The target is a bacterial capsid protein, possibly a single domain of it. The site of interest is a short, alanine-rich helix with its neighboring loops, and the binder is a nanobody (VHH). All structures and binding outcomes described here come from computational prediction, not from measurement.

Target sequence: MARGDMKVKNISVGLEKEVLNRKECEATAMTVDFTSVVKTADNGEKIVPAGTPVDKDGRPVSATPWTGAIGLLRHDVYESRPQAAVLKKAYIHTKRAQENSGLTYDAALVAALVNAGCRIVFEEAATPIVGTIPAAQS

Starting nanobody: EVQLVESGGGLVQPGGSLTLSCAASGFTFSKSFMAWYRQAPGKKRELVAYIYSDGGTDYMKSVKGRFTISRDNAKNSVYLQMNSLRAEDTAVYYCAAVPYGKLELYWGQGTLVTVSS

Residues are numbered sequentially along each chain, not by an antibody scheme. In the starting model, binder F33 in CDR1 lies against target A107, A108 and A111. Framework residues Y37, L47 and W107 together cover target A111, V114 and N115, while Y52 in CDR2 hydrogen-bonds to target T64. From CDR3, V98 meets target A107 and V110, and L103 rests among target Y105, D106, V110 and F122. Each mutant is made from the running best, initially this starting design, and compared with it.

## Mutant 1: Y50H

What does the replacement Y50H in CDR2 do to the design?

Prediction: The mutant comes out behind and is set aside. Binder Y50 only grazes target P65, and histidine does the same, so the contacts do not explain the difference. The smaller, more polar ring may be a poorer match for these largely nonpolar surroundings.

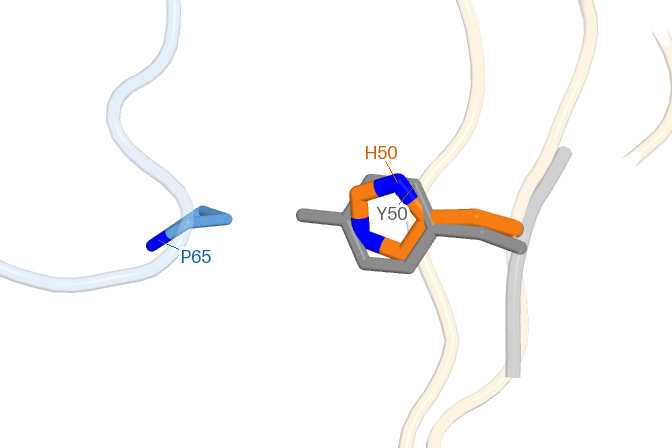
Y50H beside target P65, with the old side chain in gray, the new one in orange and the target in blue. Throughout, dashed lines are the polar contacts of just the one model drawn; the description keeps to bonds found in a majority of the models.

## Mutant 2: L103I

How does the nanobody respond to L103I in CDR3?

Prediction: The modelled interface deteriorates sharply, so leucine stays. Binder L103 fits against target Y105, D106, V110 and F122, whereas the isoleucine mutant cannot be placed reliably on the target. The two side chains have the same size and similar hydrophobicity, which suggests that shape matters: isoleucine branches closer to the backbone.

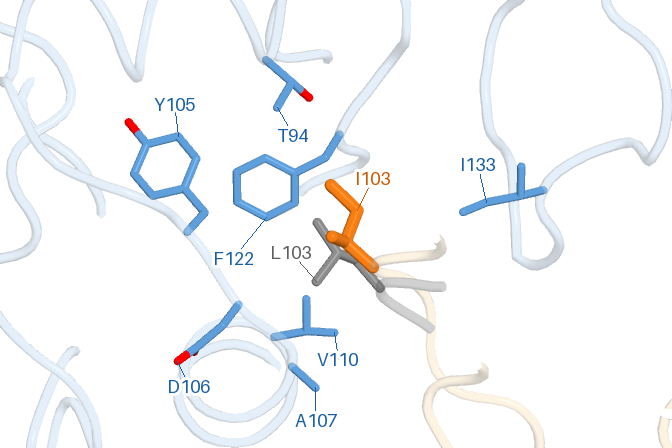
L103I with target T94, Y105, D106, A107, V110, F122 and I133.

## Mutant 3: Y100D

What follows when Y100D puts an acidic side chain into CDR3?

Prediction: The replacement is predicted to be beneficial, and D100 joins the running best. Neither tyrosine nor aspartate makes a lasting contact with the target, so direct interactions do not account for the gain. An effect on the conformation or solvent exposure of the loop is possible.

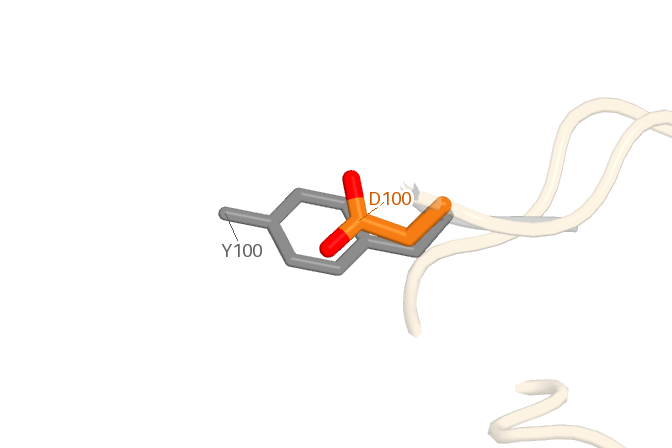
Y100D, with no target residue near enough to be drawn.

## Mutant 4: L103F

With D100 in place, how does L103F in CDR3 fare?

Prediction: It comes out far behind and is dropped. Leucine's packing against target Y105, D106, V110 and F122 gives way to an uncertain binding orientation. Phenylalanine is also hydrophobic, but its broad, rigid ring may not fit the space that leucine occupies.

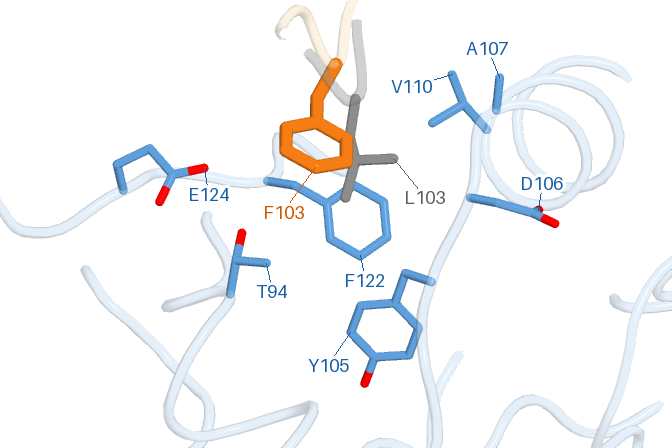
L103F among target T94, Y105, D106, A107, V110, F122 and E124.

## Mutant 5: Y50D

What is the effect of Y50D, which trades a ring for a charge in CDR2?

Prediction: The modelled interface deteriorates greatly, and Y50 is retained. Tyrosine's light touch on target P65 disappears, and aspartate finds no stable partner. Binder D58 now packs against target P65, but binder L105 loses target V110. A short, charged group probably cannot support the surrounding packing as an aromatic ring does.

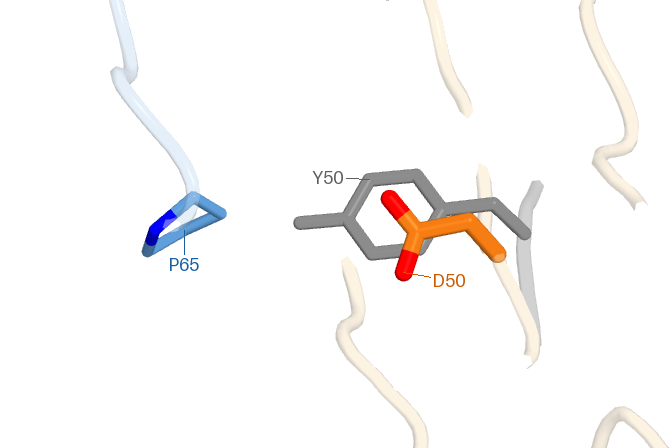
Y50D next to target P65.

## Mutant 6: F33Y

What does adding a hydroxyl through F33Y do in CDR1?

Prediction: The change is predicted to be strongly deleterious and is not kept. Binder F33 covers target A107, A108 and A111, but with tyrosine the model settles on no dependable arrangement. Alanine side chains cannot form hydrogen bonds, so the hydroxyl may lack a partner as well as room.

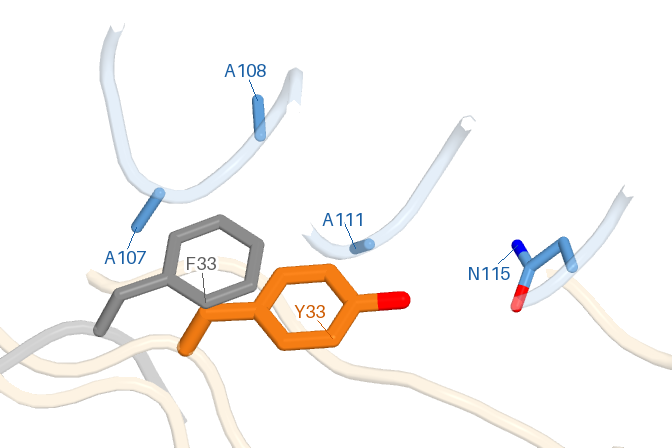
F33Y with target A107, A108, A111 and N115.

## Mutant 7: F33W

How does the larger ring system of F33W perform at this CDR1 position?

Prediction: This mutant falls far behind the running best, which keeps F33. No trustworthy pose emerges to show whether tryptophan can take over the contacts with target A107, A108 and A111. Small alanines let a binder approach a helix closely, and extra bulk plausibly prevents that approach.

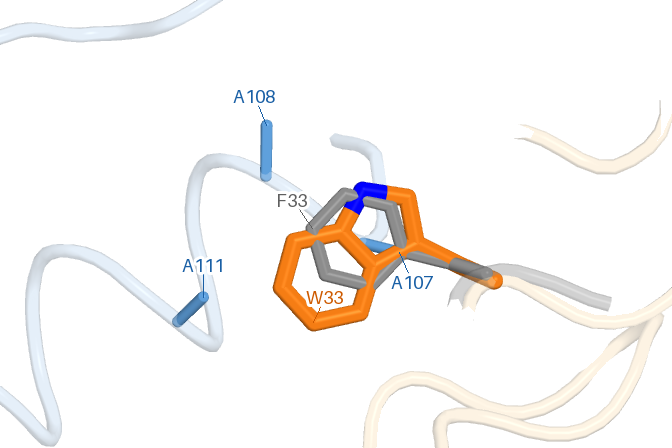
F33W facing target A107, A108 and A111.

## Mutant 8: L103H

What happens when L103H brings an imidazole ring into CDR3?

Prediction: The modelled interface deteriorates severely, and the replacement is discarded. Leucine contacts target Y105, D106, V110 and F122, while the histidine mutant has no well-defined placement. Histidine could in principle pair with an aspartate such as target D106, but a flat, polar ring seems ill suited to the hydrophobic neighbors.

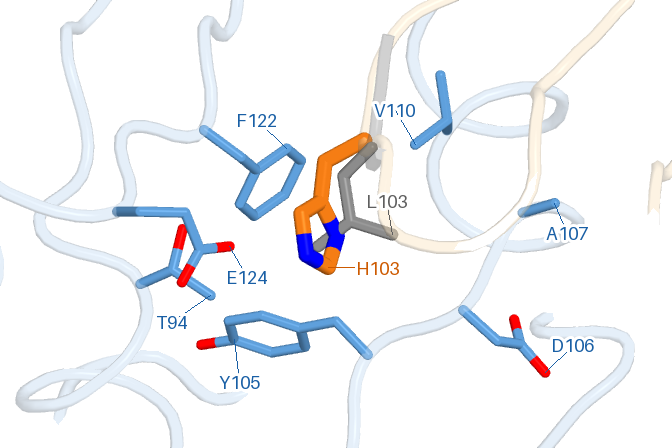
L103H laid onto the earlier design's pose, with target T94, Y105, D106, A107, V110, F122 and E124.

## Mutant 9: D58Y

Where does D58Y in CDR2 leave the design?

Prediction: It comes out ahead, and the running best now carries Y58 along with D100. Aspartate has no persistent target contact, whereas tyrosine packs against target P65. Binder Y50 also gains contacts with target A108 and A111. Aromatic rings often stack well on proline, so the benefit may combine this pairing with closer seating of CDR2 on the helix.

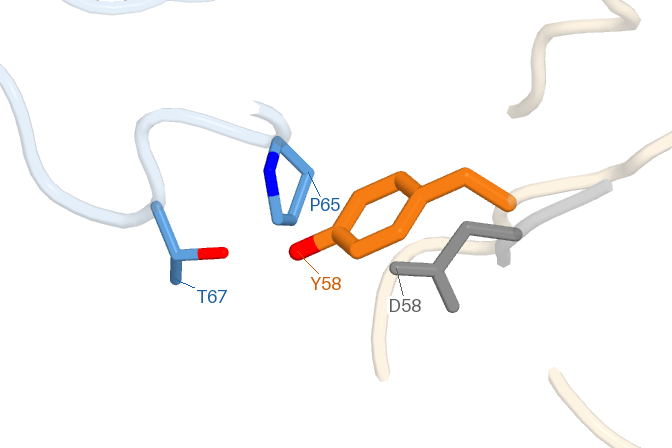
D58Y near target P65 and T67.

## Mutant 10: F33Y

How does F33Y in CDR1 behave once Y58 is present?

Prediction: It is again predicted to be highly deleterious, so F33 remains. In place of phenylalanine's defined fit on target A107, A108 and A111, there is no reliable docking. The added packing in CDR2 apparently cannot offset a hydroxyl at the alanine patch.

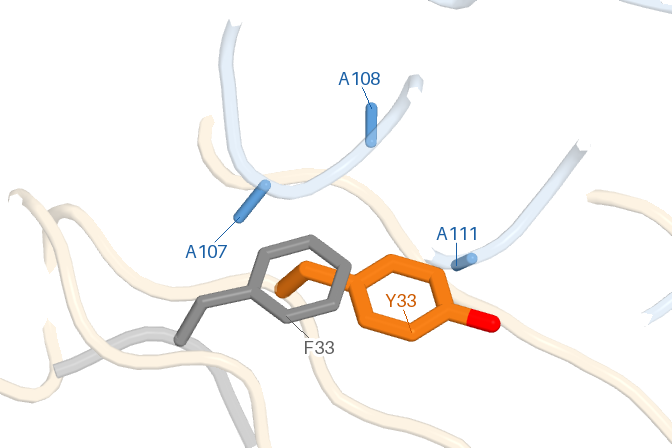
F33Y alongside target A107, A108 and A111.

## Mutant 11: L103I

What does L103I in CDR3 do in a design carrying Y58 and D100?

Prediction: The mutant comes out far behind and is not carried forward. Leucine's contacts with target Y105, D106, V110 and F122 once more give way to an unresolved pose. The same result in two backgrounds strengthens the inference that the position of the branch matters.

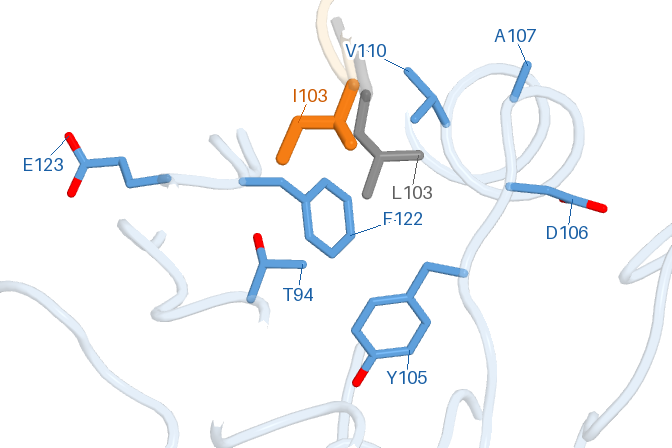
L103I superimposed on the earlier design's pose, with target T94, Y105, D106, A107, V110, F122 and E123.

## Mutant 12: L103F

How does L103F in CDR3 compare with this same running best?

Prediction: The modelled interface deteriorates markedly, and L103 stays. Phenylalanine keeps leucine's partners, target Y105, D106, V110 and F122, and also reaches target T94. However, the nanobody shifts, and binder Y50 loses target A111. The ring seems to fit only by displacing the rest of the binder, so touching more residues locally need not mean a better design.

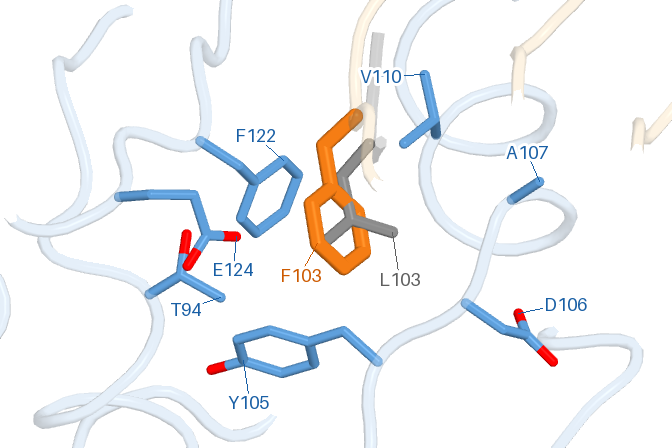
L103F with target T94, Y105, D106, A107, V110, F122 and E124.

## Mutant 13: F33W

What comes of combining F33W in CDR1 with Y58?

Prediction: Tryptophan is predicted to be strongly deleterious here too, and the running best is unchanged. Phenylalanine sits on target A107, A108 and A111, but the mutant's position is too uncertain for contacts to be assigned. Excess bulk remains a likely explanation.

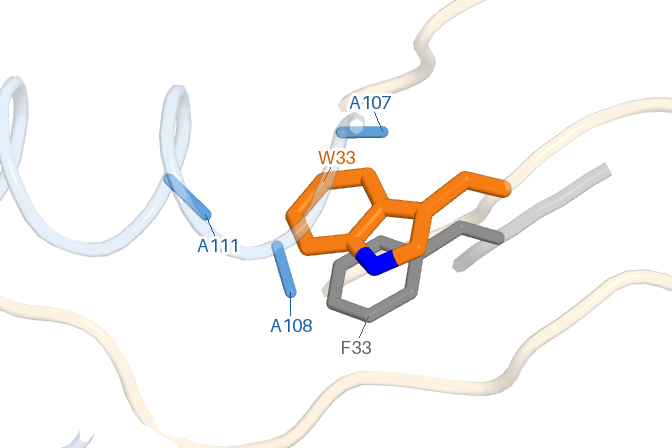
F33W beside target A107, A108 and A111.

## Mutant 14: Y50T

How does the design respond to the smaller side chain of Y50T in CDR2?

Prediction: It ends up far behind, and threonine is rejected. In the running best, binder Y50 packs against target A108 and A111, whereas T50 merely brushes target N115. Threonine is probably too short to fill the space between CDR2 and the helix.

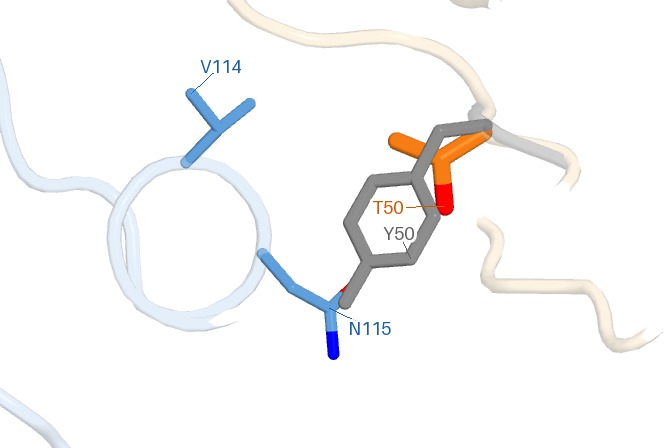
Y50T with target V114 and N115, the old binder laid onto the new pose.

## Mutant 15: Y50F

What does removing a hydroxyl through Y50F do in CDR2?

Prediction: The modelled interface improves, and F50 joins Y58 and D100 in the running best. Phenylalanine keeps the contact with target A108 but not the one with A111, while binder Y37 gains packing against target A111 and N115. Taken with the histidine, aspartate and threonine results, this suggests that the position favors a large, nonpolar ring, which may also let its neighbors settle more closely.

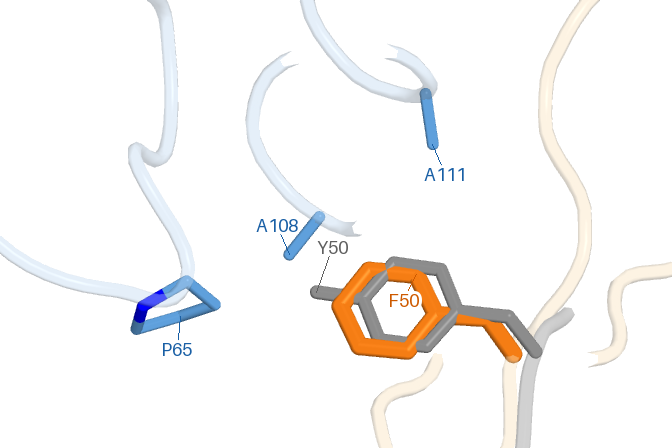
Y50F with target P65, A108 and A111.

## Mutant 16: D100K

What is the effect of reversing a charge in CDR3 with D100K?

Prediction: The replacement is predicted to be about neutral, and the running best keeps D100. Neither side chain holds a steady contact with the target, although binder Y37 loses its packing against target N115. Since opposite charges perform similarly, the earlier gain from Y100D may owe more to exchanging tyrosine for a hydrophilic residue than to negative charge.

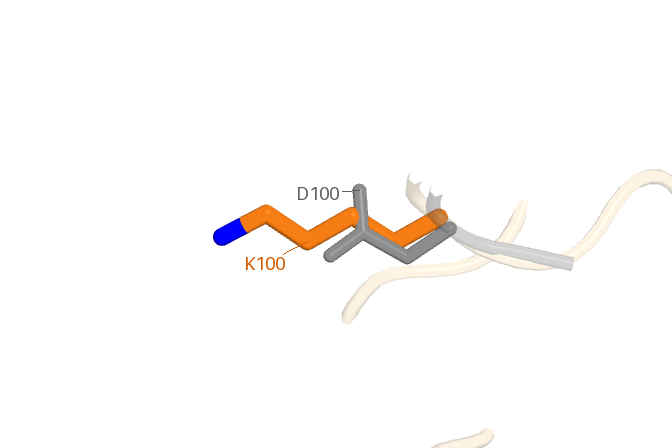
D100K, with no target residue close enough to appear.

## Mutant 17: F33R

How does F33R, which places a positive charge in CDR1, turn out?

Prediction: It comes out far behind, so phenylalanine is kept. The ring's packing on target A107, A108 and A111 is replaced by no credible binding arrangement. Arginine is long and costly to strip of water, and a patch of methyl groups presumably offers little in return.

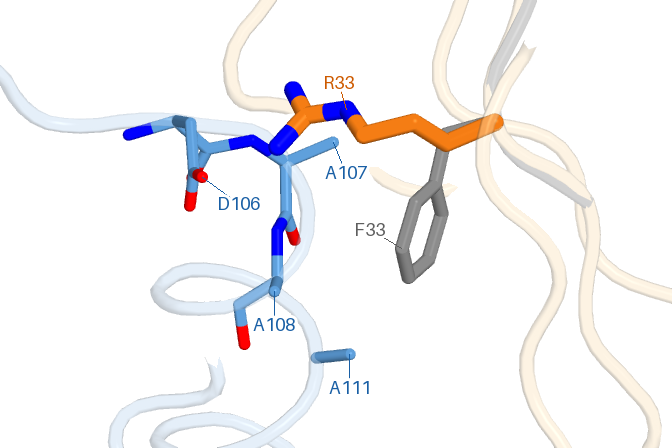
F33R laid onto the earlier design's pose, with target D106, A107, A108 and A111.

## Mutant 18: Y58D

With F50 present, what happens when Y58D returns aspartate to CDR2?

Prediction: The modelled interface deteriorates, and Y58 is retained. Tyrosine packs against target P65, while aspartate only skims P65 and T67. Binder L47 gains target A111, but binder F50 loses target A108 and binder L105 loses target V114. This supports the idea that the ring on the proline helps seat other parts of the nanobody.

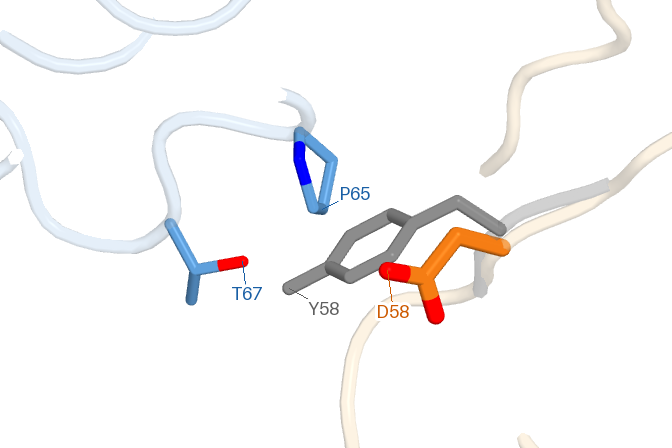
Y58D next to target P65 and T67.

## The overall best design

The best design is mutant 15, which carries Y50F, D58Y and Y100D and comes out far ahead of the start in the prediction. Its interface is modelled with confidence, though real binding is untested.

Final nanobody: EVQLVESGGGLVQPGGSLTLSCAASGFTFSKSFMAWYRQAPGKKRELVAFIYSDGGTYYMKSVKGRFTISRDNAKNSVYLQMNSLRAEDTAVYYCAAVPDGKLELYWGQGTLVTVSS

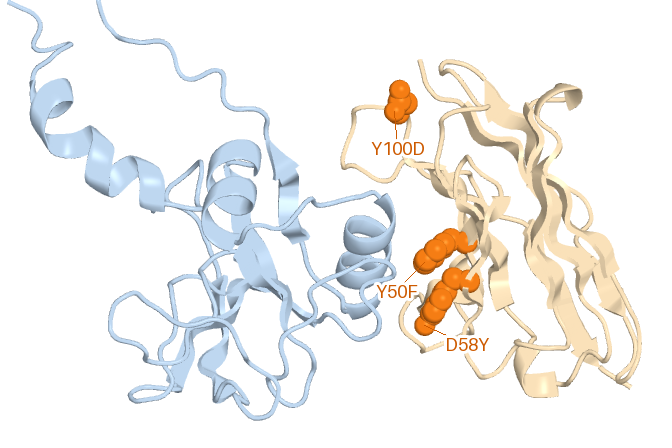
The whole final complex, with the target in pale blue, the binder in pale orange and the side chains that differ from the start as orange spheres.

## What this target wants from a binder

The predictions favor a closely fitted, mostly nonpolar surface over the target helix from A107 to N115. Binder positions 33 and 103 appear the most demanding, with phenylalanine preferred on the alanine patch and leucine among target Y105, D106, V110 and F122. In CDR2, they favor phenylalanine at 50 against target A108 and tyrosine at 58 against target P65. Binder position 100 makes no steady contact and accepts either charge.

Binder Y37, L47, V98, L105 and W107 complete the cover of the helix. Modelled hydrogen bonds link binder Y37 to the backbone of target A111, the backbone of binder L47 to target N115, and binder Y52 to target T64. These binder positions are not varied, so their preferences remain open.

The predictions argue against added bulk, a hydroxyl or a positive charge at binder position 33, against rings or branching near the backbone at 103, against smaller, polar side chains at 50, and against aspartate at 58. Hydrophobicity alone does not seem to be enough at this site, where even conservative replacements can carry a large predicted cost.